Interviewer: The target is protein-lysine methyltransferase METTL21D-like isoform X1, from Neoptera: MMTMEIDNTFIRELDLDLQKETVLKLHQKIEGDVSCVVWDAAIILAKYLEKLYQSNHDFFKKLKIIELGAGVGCVGLTAACLGGTVTLTDLPEALPLLKLNVETNKTCWEHTHGYADVSTLDWGKEVELKWSPDLILLADCIYYKESIPLLFKTLKKVVGSHTEILMCQEIRDTEKQKECWDLFIKTAKESFSIHSIPIEEQHSEFSSPDIVILKLKKL

The starting design is a 63-residue minibinder: RRETGRRVANILKDKLGGINEDSVIGSFNEGYLIIQFEDPDGRRRTKLIFYSDIPEYERLYPQ

Predicted starting complex, target first:
């Protein structure tokens, strides 16, 4: 009998407007770190992906997708539901909850022929990736200045010539968070073009002036 | 842990306006608080609050 080490979770539901009613059930932990809860930026990015699907039901078909800093998996599991082939990644400590969320929701992407699996990825460490993703997803991953150089070291190893990065971040109004965001933008501009997705192109019911969606492409 | 979350929610209530206090879930961590709550529009929100950004932090932990 396999032992589950995840107890005392609580669920946040995310309704996806697909041809069949699809509800993601995302386990969260009260006594856990930032990787254990659903963030507003994850919801907003998930709904932006849903909007892309509504505009073109084949958009995610055959796309190879990696999520960095997946946490509970809100965005990556949404992408799988939309038909993407998704590898959700985080630190080893976050994997048990992330795996639980993949297992809990696996029937949600069977109809679209999507796929989701989980792998460890520690930013700044060696990455032995045997393939180049079409799309990299990041939701609310910009917290600490110390992580920024490590994130871009990883991005430079993972990004191929056709890879796009789609990220969503809440812009928090504190001096420390502003400095972290400024460092992220400055660093990104050294190697990537940055395009901000206008709010009118985002989901009409899931957007916020404090939360940005950016598309990055290798220069 | 929940008591600490409710105390911080009361401070934030003054800044953010009508938080539904019965909806508050607080996750106490070293250096920061994660707070989940229902805003006046009925939307679930999740906020990250570093303790260093809370002027009244010492009143929450009187030691």
């Amino acid at each position: 009998m396999m032992t589950m080490e995840i107890d005392n979770t609580f669920i946040r539901e995310l309704d996806l407007d697909l041809q069949k009613e699809t509800v993601l059930k995302l386990h969260q932990k009260i006594e856990g770190d930032v990787s254990c809860v659903v963030w507003d930026a994850a919801i907003i990015l998930a709904k932006y992906l849903e909007k892309l699907y509504q505009s073109n039901h084949d958009f995610f078909k055959k796309l190879k997708i990696i999520e960095l800093g997946a946490g509970v998996g809100c965005v990556g599991l949404t992408a799988a539901c939309l038909g993407g082939t998704v590898t959700l990644t985080d630190l080893p400590e976050a994997l048990p909850l992330l795996k639980l969320n993949v297992e809990t929701n696996k029937t949600c992407w069977e109809h679209t022929h999507g796929y989701a699996d989980v792998s460890t990825l520690d930013w700044g460490k060696e990455v032995e990736l045997k393939w180049s993703p079409d799309l990299i997803l990041l939701a609310d991953c910009i917290y600490y200045k110390e992580s920024i150089p490590l994130l871009f070291k990883t991005l430079k190893k993972v990004v191929g010539s056709h890879t796009e990065i789609l990220m969503c971040q809440e812009i928090r109004d504190t001096e420390k968070q502003k400095e972290c965001w400024d460092l992220f933008i400055k660093t990104a501009k050294e190697s990537f073009s940055i395009h901000s997705i206008p709010i009118e192109e985002q989901h009409s019911e899931f957007s916020s002036p404090d939360i940005v969606i950016l598309k990055l492409k290798k220069l | 842990r929940r008591e600490t979350g409710r105390r911080v929610a009361n401070i934030l209530k003054d800044k953010l306006g009508g938080i539904n206090e019965d909806s508050v879930i607080g996750s106490f961590n070293e250096g920061y608080l994660i707070i989940q709550f229902e805003d006046p529009d009925g939307r679930r929100r999740t906020k990250l609050i570093f303790y260093s950004d809370i002027p009244e932090y010492e009143r929450l932990y009187p030691q």

Where do they meet?

Designer: Every structure and outcome here is a computed prediction, untested by experiment. The binder's first two strands cover target Phe10, Val34, Val37 and Trp39. Its third strand hydrogen-bonds to target Arg12, Val38 and Asp40, forms salt bridges with Asp40 and Glu170, and reaches Tyr143. Its second helix rests against target Thr174.

Interviewer: What does G26V do in the first strand?

Designer: Computed binding goes up, making this the best design so far. Glycine and valine both only graze target Ile30, so contacts don't explain the gain. Valine suits strands and may steady this one.

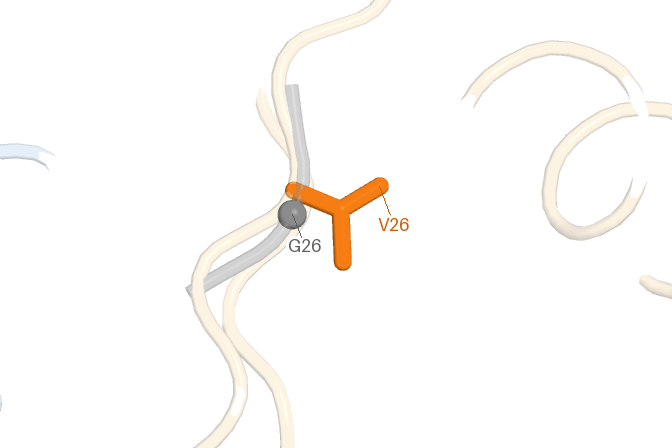
G26V, with the old residue gray and the new orange; target residues, blue in close-ups, are too distant to be drawn here. Here and below, any dashes link polar atoms that lie close in one sampled model; only those that persist from model to model count as bonds in the text.

Interviewer: Keeping that valine, what about R43G in the third strand?

Designer: It brings a large predicted loss. Binder Arg43 hydrogen-bonds to the backbone of target Glu205, whereas glycine makes no lasting contact, and the binder sits differently on the target. Glycine's flexibility may loosen the strand. Arginine stays.

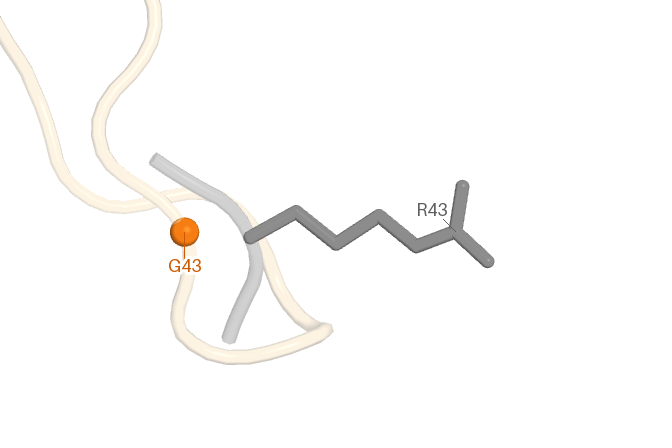
R43G, with the old binder laid onto the new pose and no target residue near enough to draw.

Interviewer: And G31E, in the loop before the second strand?

Designer: That is far superior by the score and is carried forward. Glycine has no stable partner, while glutamate hydrogen-bonds to target Tyr144. Elsewhere, binder Lys15 gains a salt bridge to target Asp173, and binder Asp53 and Glu56 make new contacts with target Thr174, though binder Phe50 leaves target Gln177. The benefit could come from the new hydrogen bond or from a less flexible loop that seats the binder better.

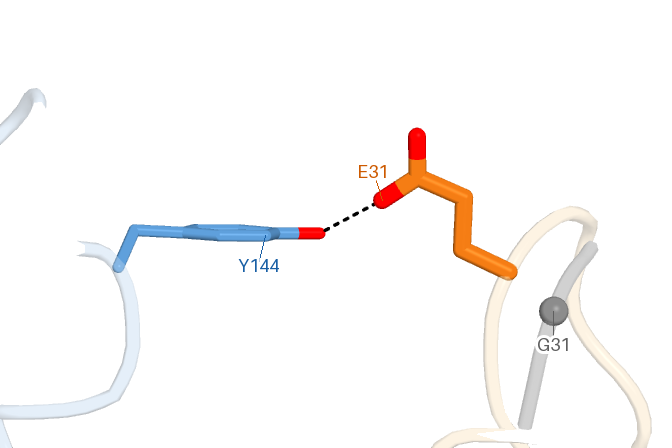
G31E beside target Tyr144.

Interviewer: How does R43K compare with that design?

Designer: Computed binding is about the same, so arginine stays. Lysine, also long and positively charged, keeps the hydrogen bond to the backbone of target Glu205.

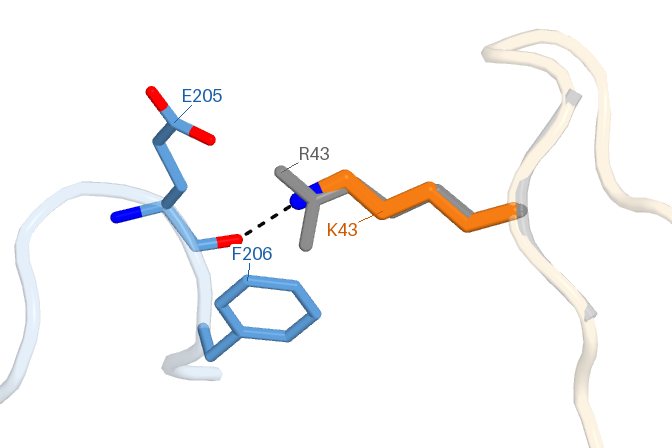
R43K with target Glu205 and Phe206.

Interviewer: And R43V at the same position?

Designer: It is also level by the score and is not kept. Valine gives up the bond to target Glu205 without finding another partner, so that bond looks dispensable. This suggests that glycine's problem lies in supporting the strand.

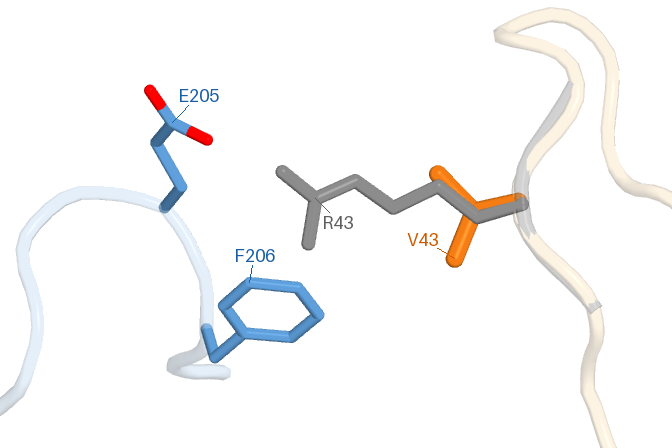
R43V with target Glu205 and Phe206.

Interviewer: What happens with the loop replacement N29L?

Designer: There is no clear predicted gain or loss, and asparagine remains. Its hydrogen bond to the backbone of target Gly32 gives way to leucine lying against target Asp33. Binder Tyr32 loses its bond to the backbone of target Val34 but picks up target Asp33 and Tyr144. These exchanges may cancel out.

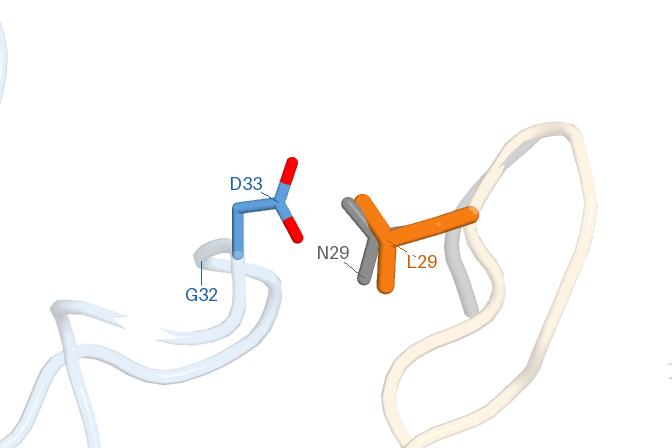
N29L with target Gly32 and Asp33.

Interviewer: What does E31I do in that loop?

Designer: Computed binding hardly moves, so glutamate is retained. Isoleucine leans against target Tyr144 instead of hydrogen-bonding to it. Apparently neither the charge nor that bond is required.

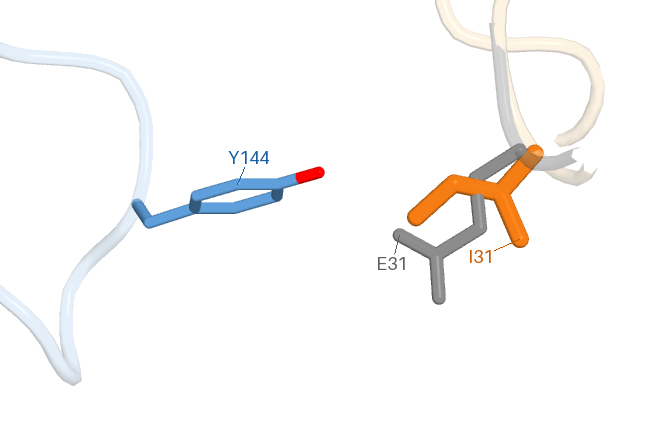
E31I beside target Tyr144.

Interviewer: The next step is K47N, in the third strand. How does it fare?

Designer: It roughly ties by the score, and lysine stays. Binder Lys47 forms salt bridges with target Asp40 and Glu170, while the shorter, neutral asparagine merely brushes target Trp39. The contacts don't explain the tie, though salt bridges often add little because pairing charges means partly removing them from water.

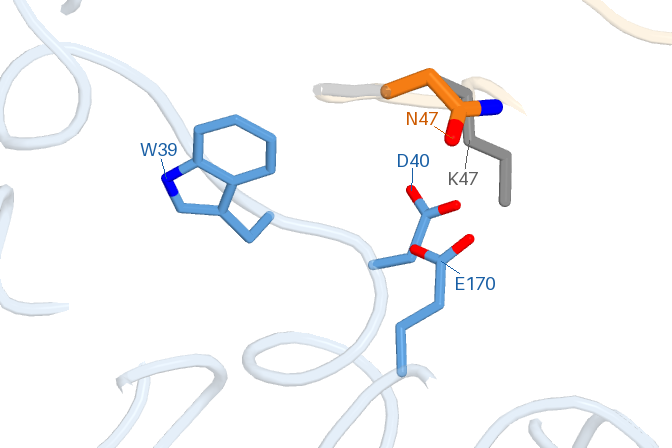
K47N with target Trp39, Asp40 and Glu170.

Interviewer: Further along that strand, what about F50K?

Designer: It is predicted to destabilize the complex greatly, so it is dropped. In the best design so far, binder Phe50 nestles against target Tyr143 and Tyr144. Lysine trades that aromatic packing for a positive charge near target Lys176, and both changes probably hurt. The binder shifts, its Lys15 loses the salt bridge to target Asp173, and its Ile25 and Ser27 let go of target Ile30.

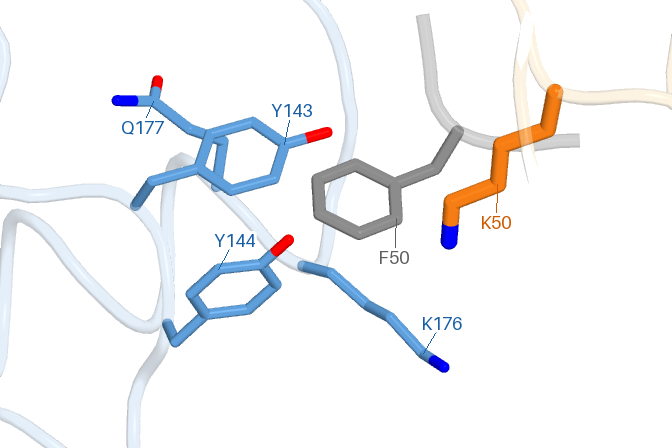
F50K with target Tyr143, Tyr144, Lys176 and Gln177.

Interviewer: And Y32W, in the second strand?

Designer: Computed binding goes down sharply, and tyrosine stays. Binder Tyr32 both lies against target Val34 and hydrogen-bonds to its backbone. Tryptophan touches target Asp33 and Val34 but lacks that bond. Binder Asn29 loses its bond to target Gly32, binder Leu60 and Tyr61 lose their packing against target Asp173, and binder Glu56 ends up near the like charge of target Glu175. The larger ring may disturb the fit well beyond its own position.

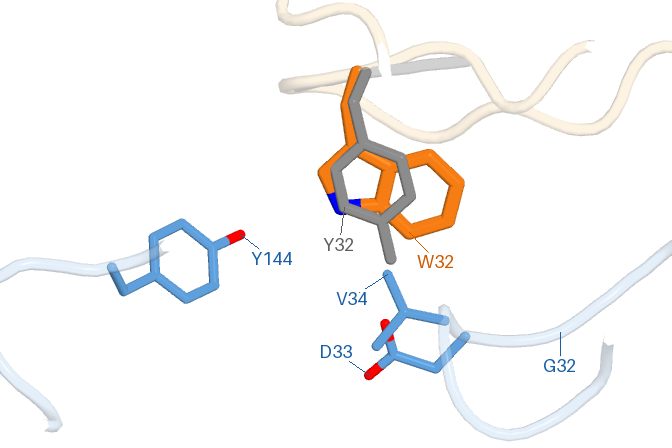
Y32W with target Gly32, Asp33, Val34 and Tyr144.

Interviewer: What comes of R45M, in the third strand?

Designer: That replacement is far inferior by the score and is set aside. Binder Arg45 rests against target Asp40, but with methionine the binder adopts another pose, placing this residue at target Gly32 and Asp33. Arginine may help align the strand beside the acidic target Asp40.

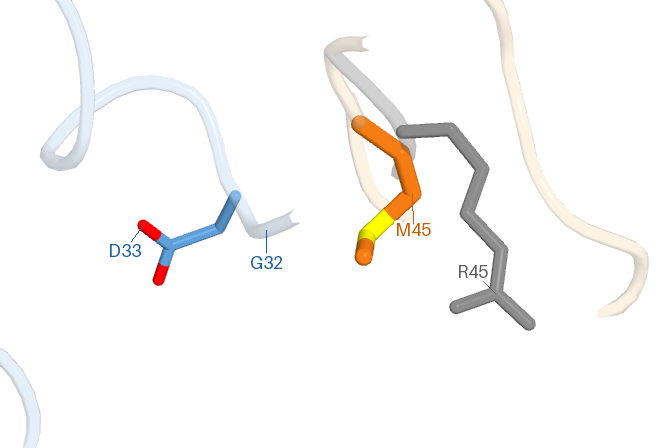
R45M with target Gly32 and Asp33, the old binder laid onto the new pose.

Interviewer: Back in the first strand, how about V26Y?

Designer: Predicted stability is essentially unchanged, so valine remains. Tyrosine, like valine, only skims target Ile30. Both are comfortable in strands, which fits a structural role for this position.

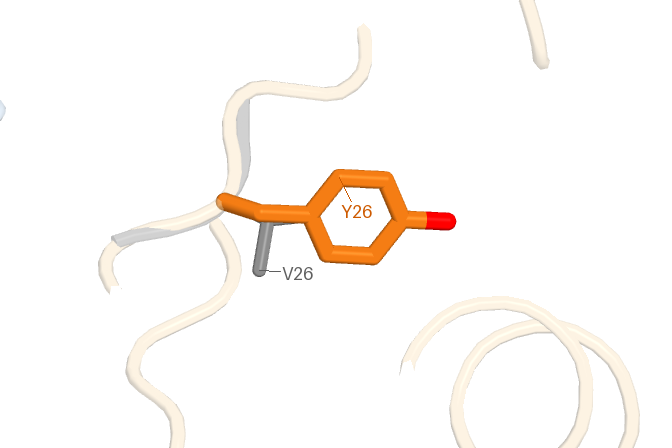
V26Y, with no target residue near enough to draw.

Interviewer: What does R44K do in the third strand?

Designer: The two designs are comparable by the score, and arginine is kept. Lysine preserves the packing against target Arg12, although the hydrogen bond from the binder's backbone to that residue disappears. A long side chain lying there may be enough.

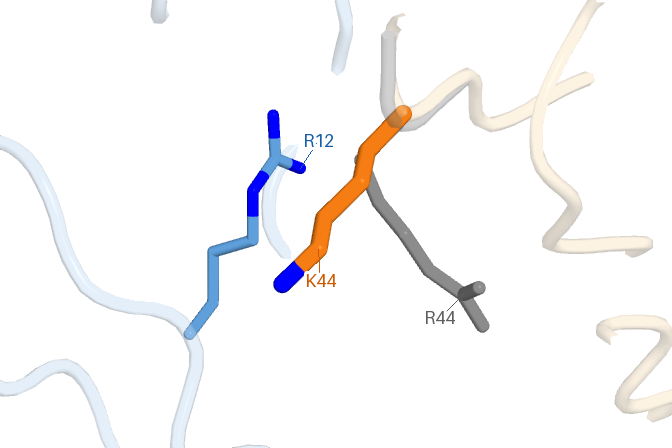
R44K beside target Arg12.

Interviewer: And E31V, in the loop?

Designer: Computed binding holds about steady, and glutamate stays. Valine makes no hydrogen bond to target Tyr144 and scarcely reaches it. Since glutamate, isoleucine and valine perform alike, the earlier gain probably owes more to replacing glycine than to any particular contact.

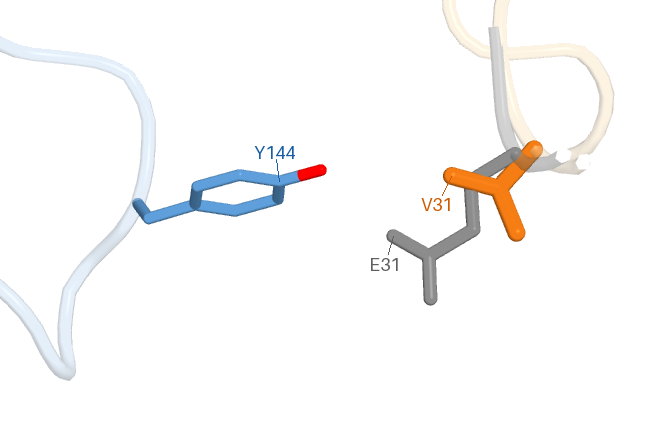
E31V beside target Tyr144.

Interviewer: How does R45K fare in the third strand?

Designer: This step gives a large predicted loss, so arginine remains. The binder again changes pose, with lysine against target Asp33 instead of Asp40. Positive charge alone seems insufficient. Arginine's reach or its flat guanidinium group, which lysine and methionine both lack, may be what matters.

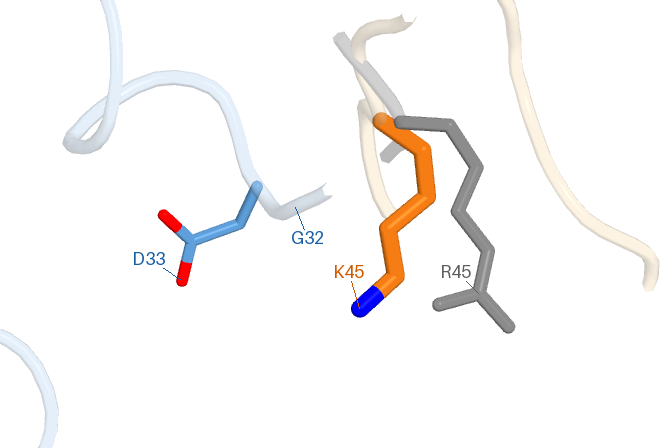
R45K with target Gly32 and Asp33, the old binder laid onto the new pose.

Interviewer: What about T46L, next door?

Designer: It is inferior by the score and is not kept. Binder Thr46 hydrogen-bonds to the backbone of target Val38 and touches target Trp39. Leucine sits against target Val37, Val38 and Trp39 and keeps the main-chain bond to target Asp40, but has no hydroxyl to offer. Packing is also lost between binder Ile25 and target Phe10, binder Gln36 and target Val37, and binder Arg45 and target Asp40. A small polar side chain seems to fit better here.

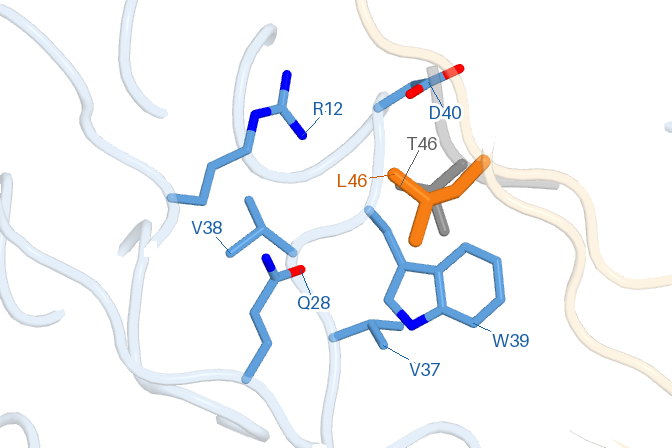
T46L with target Arg12, Gln28, Val37, Val38, Trp39 and Asp40.

Interviewer: Which design is best overall?

Designer: The one carrying G26V and G31E, which is far superior to the start by the score and has a confidently predicted interface: RRETGRRVANILKDKLGGINEDSVIVSFNEEYLIIQFEDPDGRRRTKLIFYSDIPEYERLYPQ

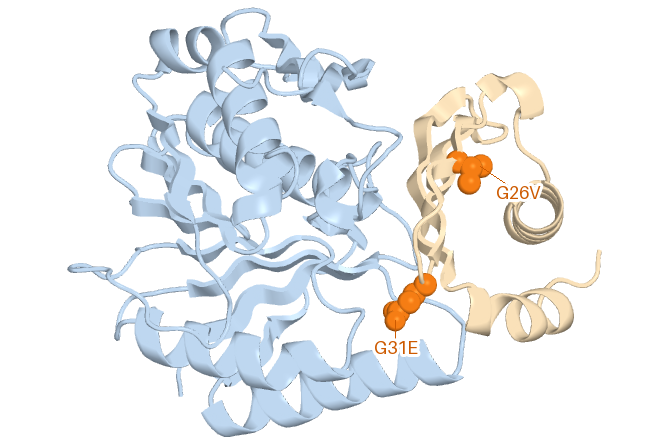
The final complex, with the target pale blue, the binder pale orange and the side chains that differ from the start as orange spheres.

Interviewer: So what does this target want from a binder?

Designer: The predictions favor binder Arg45 beside target Asp40, a small hydrogen-bonding Thr46 at the backbone of target Val38, an aromatic Phe50 against target Tyr143 and Tyr144, and Tyr32 at target Val34. Binder Ile34 and Leu48 add hydrophobic cover for target Trp39, and the second helix meets target Asp173 and Thr174, though no replacement tests those contacts.

At binder positions 26, 31 and 43, the predictions favor every side chain tried over glycine, probably for backbone support. Positions 29, 44 and 47 each tolerate the one alternative tried. They disfavor lysine at binder position 50 near target Lys176, tryptophan at 32, leucine at 46, and either methionine or lysine at 45.